# Recognition of RsbW by a nanobody

RsbW is a bacterial serine/threonine-protein kinase known as an anti-sigma factor. The site examined here was largely helical and combined exposed hydrophobic side chains with polar and charged ones.

Target sequence: MSQNRINLEIEIPTQTRYLGLIGNIGEQLARDLSGYAGDHDLLAYTLNLVLTEALSNVMKYAGSENQILRVCINIEADTLSIQVHDQGRGFDLDKLPSTEPESLSERGRGIFIMRQLMDSVDYRKTEAGNVLEMKKKLA

Starting nanobody: QLQLVESGGGLVQAGGSMRLSCAASGFTFIAFMGWHRQAPGKQRELVAKITDRVTNYDDSVKGRFTISRDNTKNTVYLQMNSLKVEDTAVYYCAALEFPGHGASKYWGQGTQVTVSS

Structure prediction before any mutation:
């Protein structure tokens, strides 16, 4: 059973050039996680995919250009939680594929990936801005 | 039914180049494709991977190897330049698919790359 308590908070500019860095941080976290009984490689791919898709969606749709995004990664009591905080206008996760005039082949893939890999995905407004939150039980 | 088929391996002299291909068939949705390698007596290690958003490389191959993808054919490529004897390994293609809820990782049968001095 995992007893790890991990809390990472990362601030990055709203620029896609930093997606690789955040993905790599997630991968290394997954590979180094002690007490995890599952497939560390699969968890590493999971963290890379969900972090980079979440950030890409917030960067593209939240209206947060020229802002600093705050990424929080927390592992406590066998629950992985990822939050992306932005100060933009926000967007509706459920309407993204139907409200954007994008190519048919690739639209909505990011949200589908996040929902397949995480137990919950939620994007909400708070008094402090918008929060995209994803949770996964690691047990 | 679900298959990853590698091709392009073989014998090459150090300093040379080689291109590997991996064709995926039977998959409905692929979020990730990549290459791993396993040298004799060593554990399988990631070489390179590609998603819709990023490419990632092991430090030992950066600047020498390039991963690319042809989404119209569900095919991933690994261009290997400036090959070293240390690159000798069986190279495996990997893909991540979502066959419902959750994810599954799939492997090819591997292709041998041998770099002679």
């Amino acid at each position: 059973m995992s007893q790890n308590r991990i809390n990472l908070e990362i601030e990055i500019p709203t620029q896609t050039r930093y997606l690789g860095l955040i993905g790599n941080i997630g991968e290394q976290l997954a590979r180094d996680l002690s007490g995890y009984a599952g497939d560390h490689d699969l968890l590493a791919y999971t963290l890379n995919l969900v972090l980079t898709e979440a950030l890409s969606n917030v960067m593209k749709y939240a209206g947060s250009e020229n802002q600093i995004l705050r990424v929080c990664i927390n592992i406590e009591a066998d629950t992985l939680s990822i939050q992306v905080h932005d100060q933009g206008r926000g967007f509706d996760l459920d309407k993204l594929p139907s409200t954007e005039p994008e190519s048919l082949s690739e639209r909505g893939r990011g949200i589908f990936i996040m929902r397949q890999l995480m137990d919950s995905v939620d994007y909400r407004k708070t008094e402090a801005g918008n929060v995209l939150e994803m949770k996964k039980k690691l047990a | 039914q679900l298959q990853l088929v590698e091709s392009g391996g073989g014998l090459v002299q150090a300093g040379g180049s080689m291109r590997l291909s991996c064709a995926a068939s039977g998959f409905t949705f692929i979020a990730f494709m990549g290459w791993h390698r396993q040298a004799p007596g060593k554990q399988r290690e990631l070489v390179a991977k590609i998603t819709d958003r990023v490419t990632n490389y092991d430090d030992s191959v950066k600047g020498r190897f390039t991963i690319s993808r042809d989404n119209t054919k569900n095919t991933v490529y690994l261009q290997m330049n400036s090959l070293k004897v240390e690159d000798t390994a069986v190279y495996y293609c990997a893909a991540l698919e979502f066959p419902g809820h959750g994810a599954s990782k799939y492997w090819g049968q591997g292709t041998q790359v041998t770099v002679s001095s």

Numbering is sequential along each chain and follows no antibody scheme. The nanobody's CDR1 loop lay against target Leu49, Arg109, Phe112 and Ile113, while CDR2 met a polar stretch that included Asn24, Glu27, Asn48 and Glu53. CDR3 reached target Asp39 and Gln116, and all three loops touched target Tyr45.

All structures and outcomes here came from a predictive model, not from measurement, and real binding may differ. Each mutant was made from the best design up to that point, called the reference, and compared with it.

## CDR2 and the polar side of the site

The replacement N56L ranked far worse than the starting nanobody. Asn56 of CDR2 had formed hydrogen bonds with target Asn24 and Asn48, and with leucine there the nanobody could not be placed reliably. Leucine is similar in size, but its side chain neither donates nor accepts hydrogen bonds, which suggested that the amide mattered.

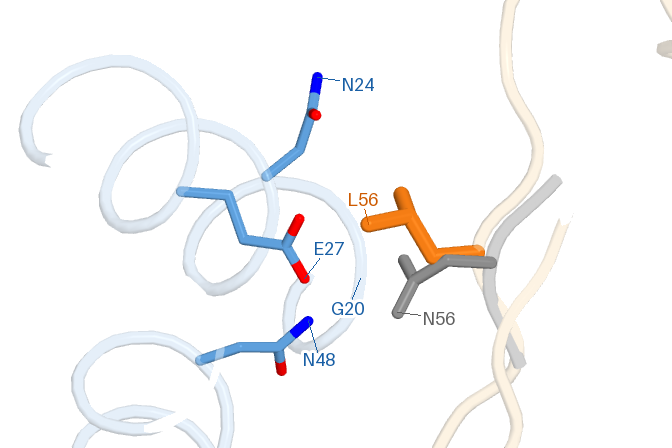
N56L is shown with target Asn24, Glu27 and Asn48, the old side chain in gray, the new one in orange and the target residues in blue. These views use one predicted model apiece and draw its polar contacts as dashes; a bond that most other predictions lack is treated as absent in the text.

With K49Q, computed binding went down sharply. The nanobody's Lys49 had made a salt bridge to target Glu27 while resting against Tyr45, and the mutant had no dependable binding mode. Glutamine is polar but neutral, so the missing positive charge was the likely cause.

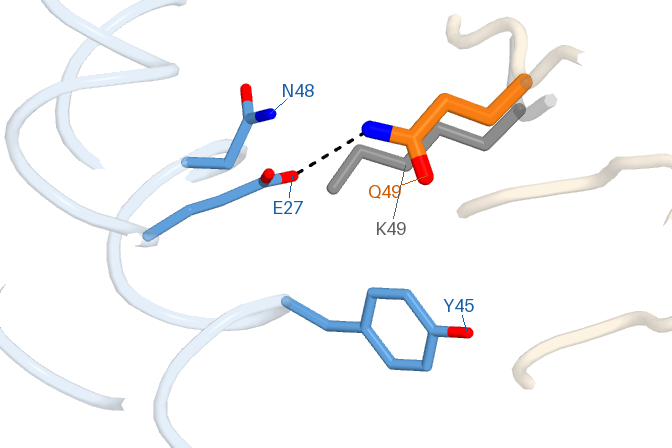
K49Q is shown with target Glu27, Tyr45 and Asn48.

Together, R53N and V54T were predicted to weaken binding. Arg53 of CDR2 had run along target Thr52, Glu53 and Ser56, forming a salt bridge with the glutamate and a hydrogen bond with the serine. Asparagine instead hydrogen-bonded to Glu53 and touched Leu19, while the nanobody's residue 54 exchanged Leu19 for Thr52. Loss of the charge pair was a plausible cost, although the two effects could not be separated.

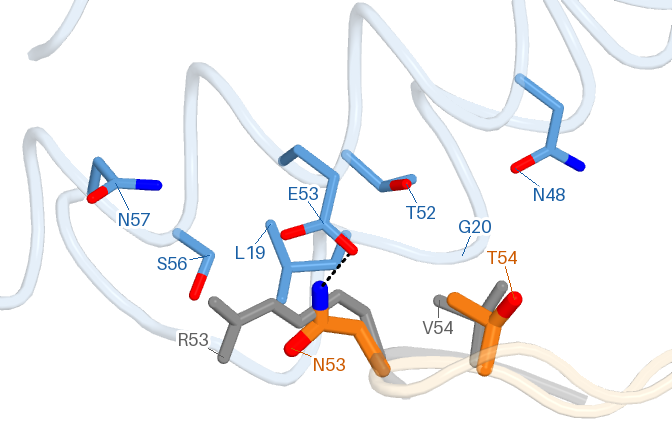
R53N and V54T are shown with target Leu19, Thr52, Glu53 and Ser56.

## The surroundings of target Tyr45 and Leu49

The mutant carrying F32M and K49D had a much lower predicted affinity. The nanobody's Phe32 and Lys49 had both leaned on target Tyr45, and no convincing complex emerged after their replacement. Aspartate would put a negative charge opposite target Glu27, the lysine's former partner, but this mutant alone could not establish which change was responsible.

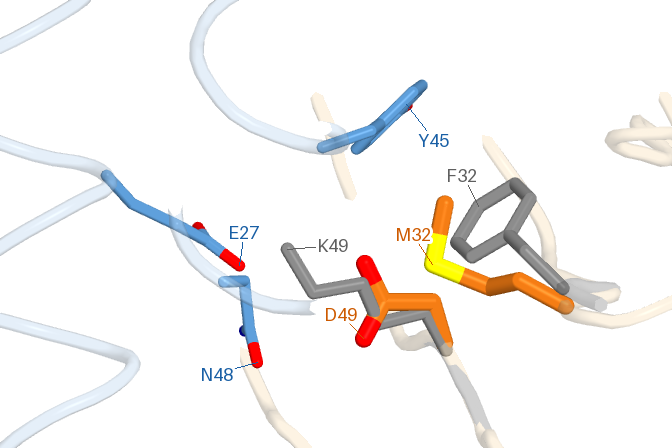
K49D and F32M, laid onto the reference pose, are shown with target Glu27, Tyr45 and Asn48.

Combining T28N with S104E gave a mutant that ranked better and became the reference. Neither position, in CDR1 and CDR3 respectively, held a steady contact with the target before or after. Elsewhere, the nanobody's Leu96 settled against target Tyr45, and its Phe98 lost contact with Ile113. The effect may have been indirect, as the contacts offered no clear explanation.

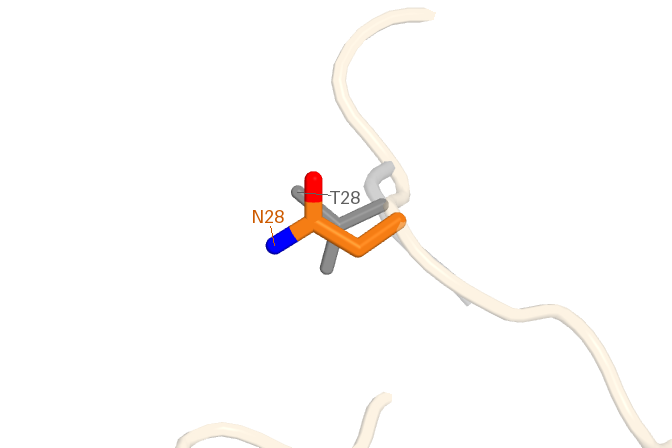
T28N is shown with no target residue near enough to be drawn.

Computed binding went up with F32M alone, and the replacement was kept. Methionine preserved this CDR1 position's contact with target Tyr45, and the nanobody's Phe98 returned to Ile113. A flexible hydrophobic chain may have fitted beside the tyrosine more easily than a rigid ring. The result also pointed to K49D as the harmful member of the earlier pair, though the background now differed.

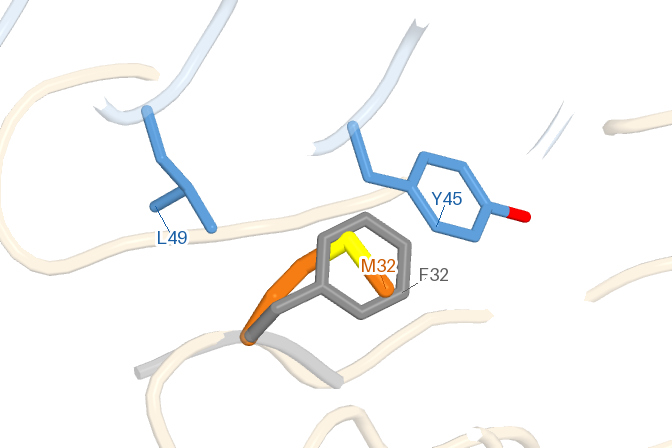
F32M is shown with target Tyr45 and Leu49.

Predicted affinity was lower for A31G with V54T. Ala31 of CDR1 had rested on target Leu49, whereas glycine only grazed Leu49 and Arg109. Threonine at position 54 retained valine's contacts with target Leu19 and Thr52. Removing the alanine methyl could have cost packing, and a hydroxyl could have suited Leu19 poorly, but neither change was tested alone.

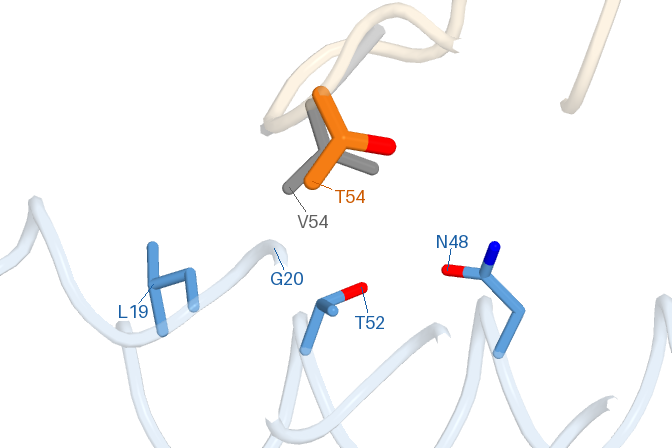
V54T is shown with target Leu19, Gly20, Asn48 and Thr52.

## The target helix from Arg109 to Leu117

The pair L96V and F98Y ranked far worse. Phe98 of CDR3 had covered target Phe112, Ile113, Gln116 and Leu117, of which tyrosine kept only Leu117. The shorter Val96 still reached target Tyr45, and the nanobody's Ala103 gained a contact with Leu42. The tyrosine hydroxyl may have been hard to accommodate on this mostly nonpolar patch, although the valine may also have contributed.

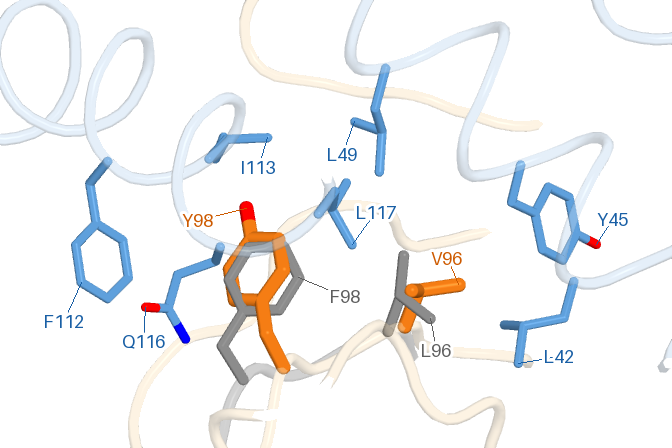
F98Y and L96V are shown with target Tyr45, Phe112, Ile113, Gln116 and Leu117.

F29L with V54I was predicted to weaken binding greatly. Phe29 of CDR1 had lain against target Arg109, Phe112 and Ile113, and leucine no longer reached Ile113. Isoleucine at position 54 kept the same partners as valine, while framework Arg69 came near the like-charged target Arg109. These changes suggested that a broad aromatic ring suited position 29, without clearing V54I of a role.

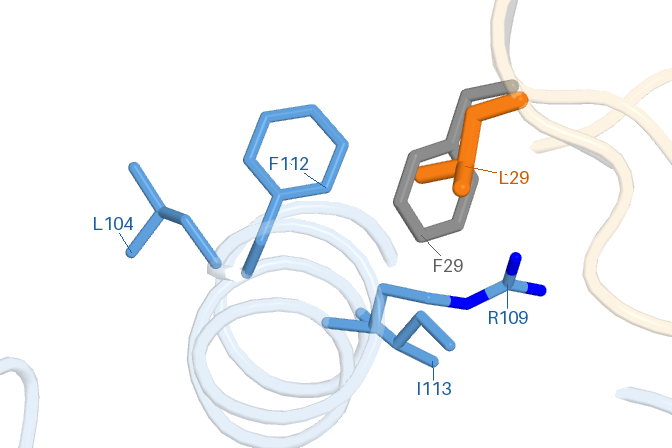
F29L is shown with target Leu104, Arg109, Phe112 and Ile113.

With F98P and P99V, predicted affinity was higher, and this mutant became the reference. Pro98 kept only target Gln116 among the phenylalanine's partners, and Val99 merely brushed that residue. However, the backbone of the nanobody's Gly100 now hydrogen-bonded to Gln116, His101 paired with it main chain to main chain, and Leu96 gained target Leu42. Because proline restricts the backbone, moving it by one position probably reshaped CDR3, allowing new contacts that outweighed the lost packing. The gain belonged to the pair.

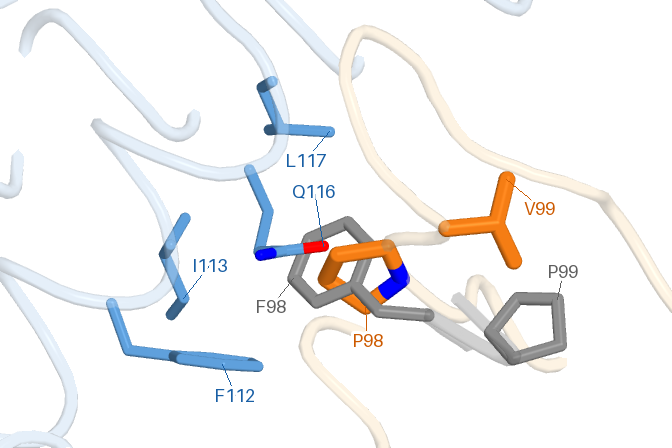
F98P and P99V are shown with target Phe112, Ile113, Gln116 and Leu117.

## The lysines and their acidic partners

Computed binding went down with T51L and K105L. Lys105 of CDR3 had formed a salt bridge with target Asp39, whereas leucine offered only packing against Asp41, Leu42 and Tyr45. The nanobody's Leu51 touched target Thr52 as well as Leu49. The pose shifted, giving framework Arg44 a salt bridge to Asp41 but breaking the backbone hydrogen bond from Ile30 to target Arg109, among other changes. Either the lost charge or the added bulk could have displaced the nanobody.

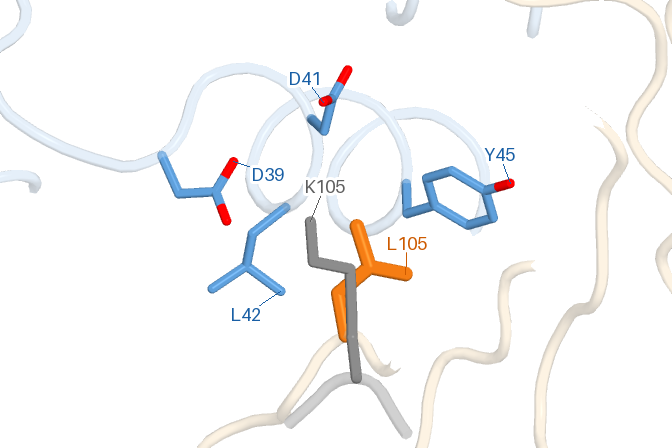
K105L is shown with target Asp39, Asp41, Leu42 and Tyr45.

A mutant with F29E and K49L ranked far worse than the reference. The nanobody's Phe29 had contacted target Pro101, Arg109, Phe112 and Ile113, but glutamate scarcely reached Phe112. Leucine at position 49 gave up both the salt bridge to target Glu27 and the contact with Tyr45. Hydrogen bonds from Asn56 to target Asn48, and from Gly100 and His101 to target Gln116, also disappeared. Both replacements appeared mismatched, one bringing charge to a largely nonpolar patch and the other removing it from an ion pair.

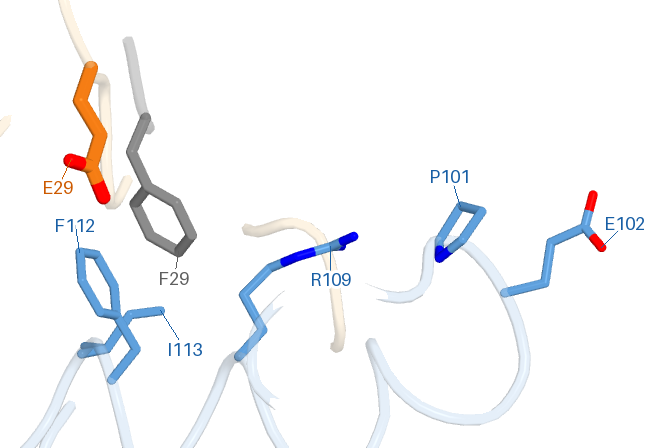
F29E is shown with target Pro101, Arg109, Phe112 and Ile113.

## The CDR3 loop and the CDR2 turn

N28S with H101R left predicted affinity about the same, and the reference was retained. Asn28 of CDR1 had only skimmed target Glu102, and serine made no lasting contact. His101 of CDR3 had hydrogen-bonded to target Gln116, Asp119 and Lys136, whereas arginine lay loosely along Arg115 to Asp119 and near Lys136. The contacts did not explain why losing those bonds cost so little.

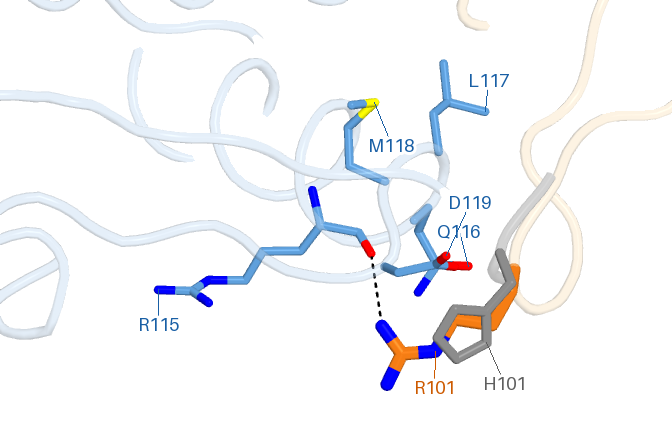
H101R is shown with target Arg115, Gln116, Leu117, Met118 and Asp119.

For V54W with G102E, computed binding went down steeply. The nanobody's Val54 had touched target Leu19, its Gly102 had shared a main-chain hydrogen bond with target Gln116, and the mutant found no well-defined position. Tryptophan may have been too large for the space beside Leu19, or glutamate may have disturbed a loop shape that glycine allowed.

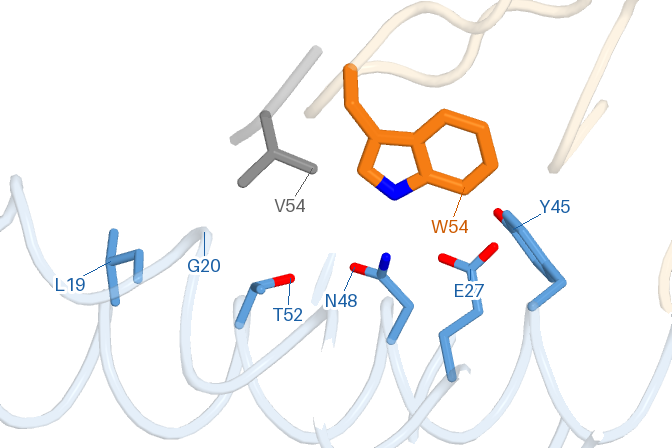
V54W is shown with target Leu19, Gly20, Asn48 and Thr52.

The mutant with N28T and P98L ranked about level with the reference and was not carried forward. Thr28 had no stable target partner. Leu98 recovered the contacts with target Phe112, Ile113 and Leu117 that phenylalanine had once made, and kept Gln116. Meanwhile, the nanobody's Phe29 left Pro101, Ala31 left Ile113, and His36 lost its hydrogen bond to Tyr45, so gains and losses may have cancelled.

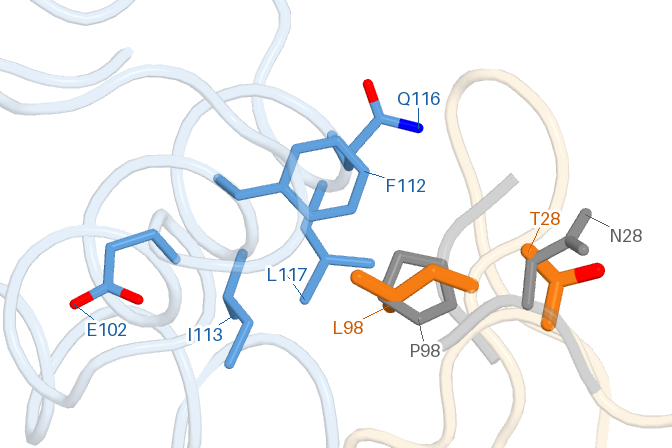
P98L and N28T are shown with target Glu102, Phe112, Ile113, Gln116 and Leu117.

R53N with K105N was predicted to weaken binding. The nanobody's Arg53 had formed salt bridges with target Glu53 and Glu106, despite lying near Lys60, whereas asparagine made only hydrogen bonds to Glu53 and Ser56. Asn105 lacked the salt bridge to target Asp39 and hardly met Leu42 or Tyr45, and the nanobody's Leu96 also left Leu42. Short neutral amides seemed to lack the charge and reach of the original residues, though the share of each was unresolved.

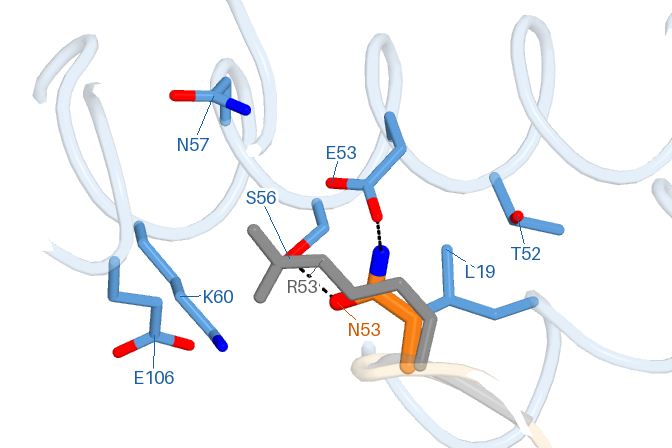
R53N is shown with target Glu53, Ser56, Lys60 and Glu106.

## The interface as a whole

The best design carried T28N, F32M, F98P, P99V and S104E. It ranked far better than the starting nanobody, and its interface was predicted with confidence.

Final nanobody: QLQLVESGGGLVQAGGSMRLSCAASGFNFIAMMGWHRQAPGKQRELVAKITDRVTNYDDSVKGRFTISRDNTKNTVYLQMNSLKVEDTAVYYCAALEPVGHGAEKYWGQGTQVTVSS

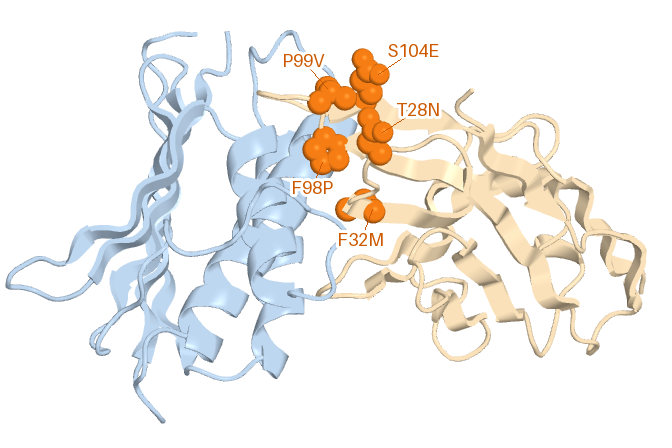
The final complex is shown with the target in pale blue, the nanobody in pale orange and the side chains that differ from the start as orange spheres.

On the polar side of the site, the predictions favored a binder with a positive Lys49 facing target Glu27 and an amide at Asn56 bridging target Asn24 and Asn48. Single replacements supported both. Paired replacements suggested keeping long, positive side chains at position 53, opposite target Glu53 and Glu106, and at position 105, opposite target Asp39.

For the hydrophobic surfaces, the predictions favored methionine over phenylalanine at position 32, against target Tyr45. Less direct evidence supported an aromatic Phe29 beside target Phe112 and Ile113, a small Ala31 on target Leu49, a compact Val54 on target Leu19, and Leu96 over target Leu42 and Tyr45. The favored CDR3 presented the backbone of Gly100 to Gly102 to target Gln116. Position 98 accepted proline or leucine when followed by Val99, and positions 28 and 101 tolerated variation.

The predictions disfavored designs that neutralized or reversed the charges facing the target's acidic residues, or that removed the amide at position 56. With the caution due to paired replacements, they also argued against glutamate at position 29, tyrosine at 98, and added bulk at 54 or 102.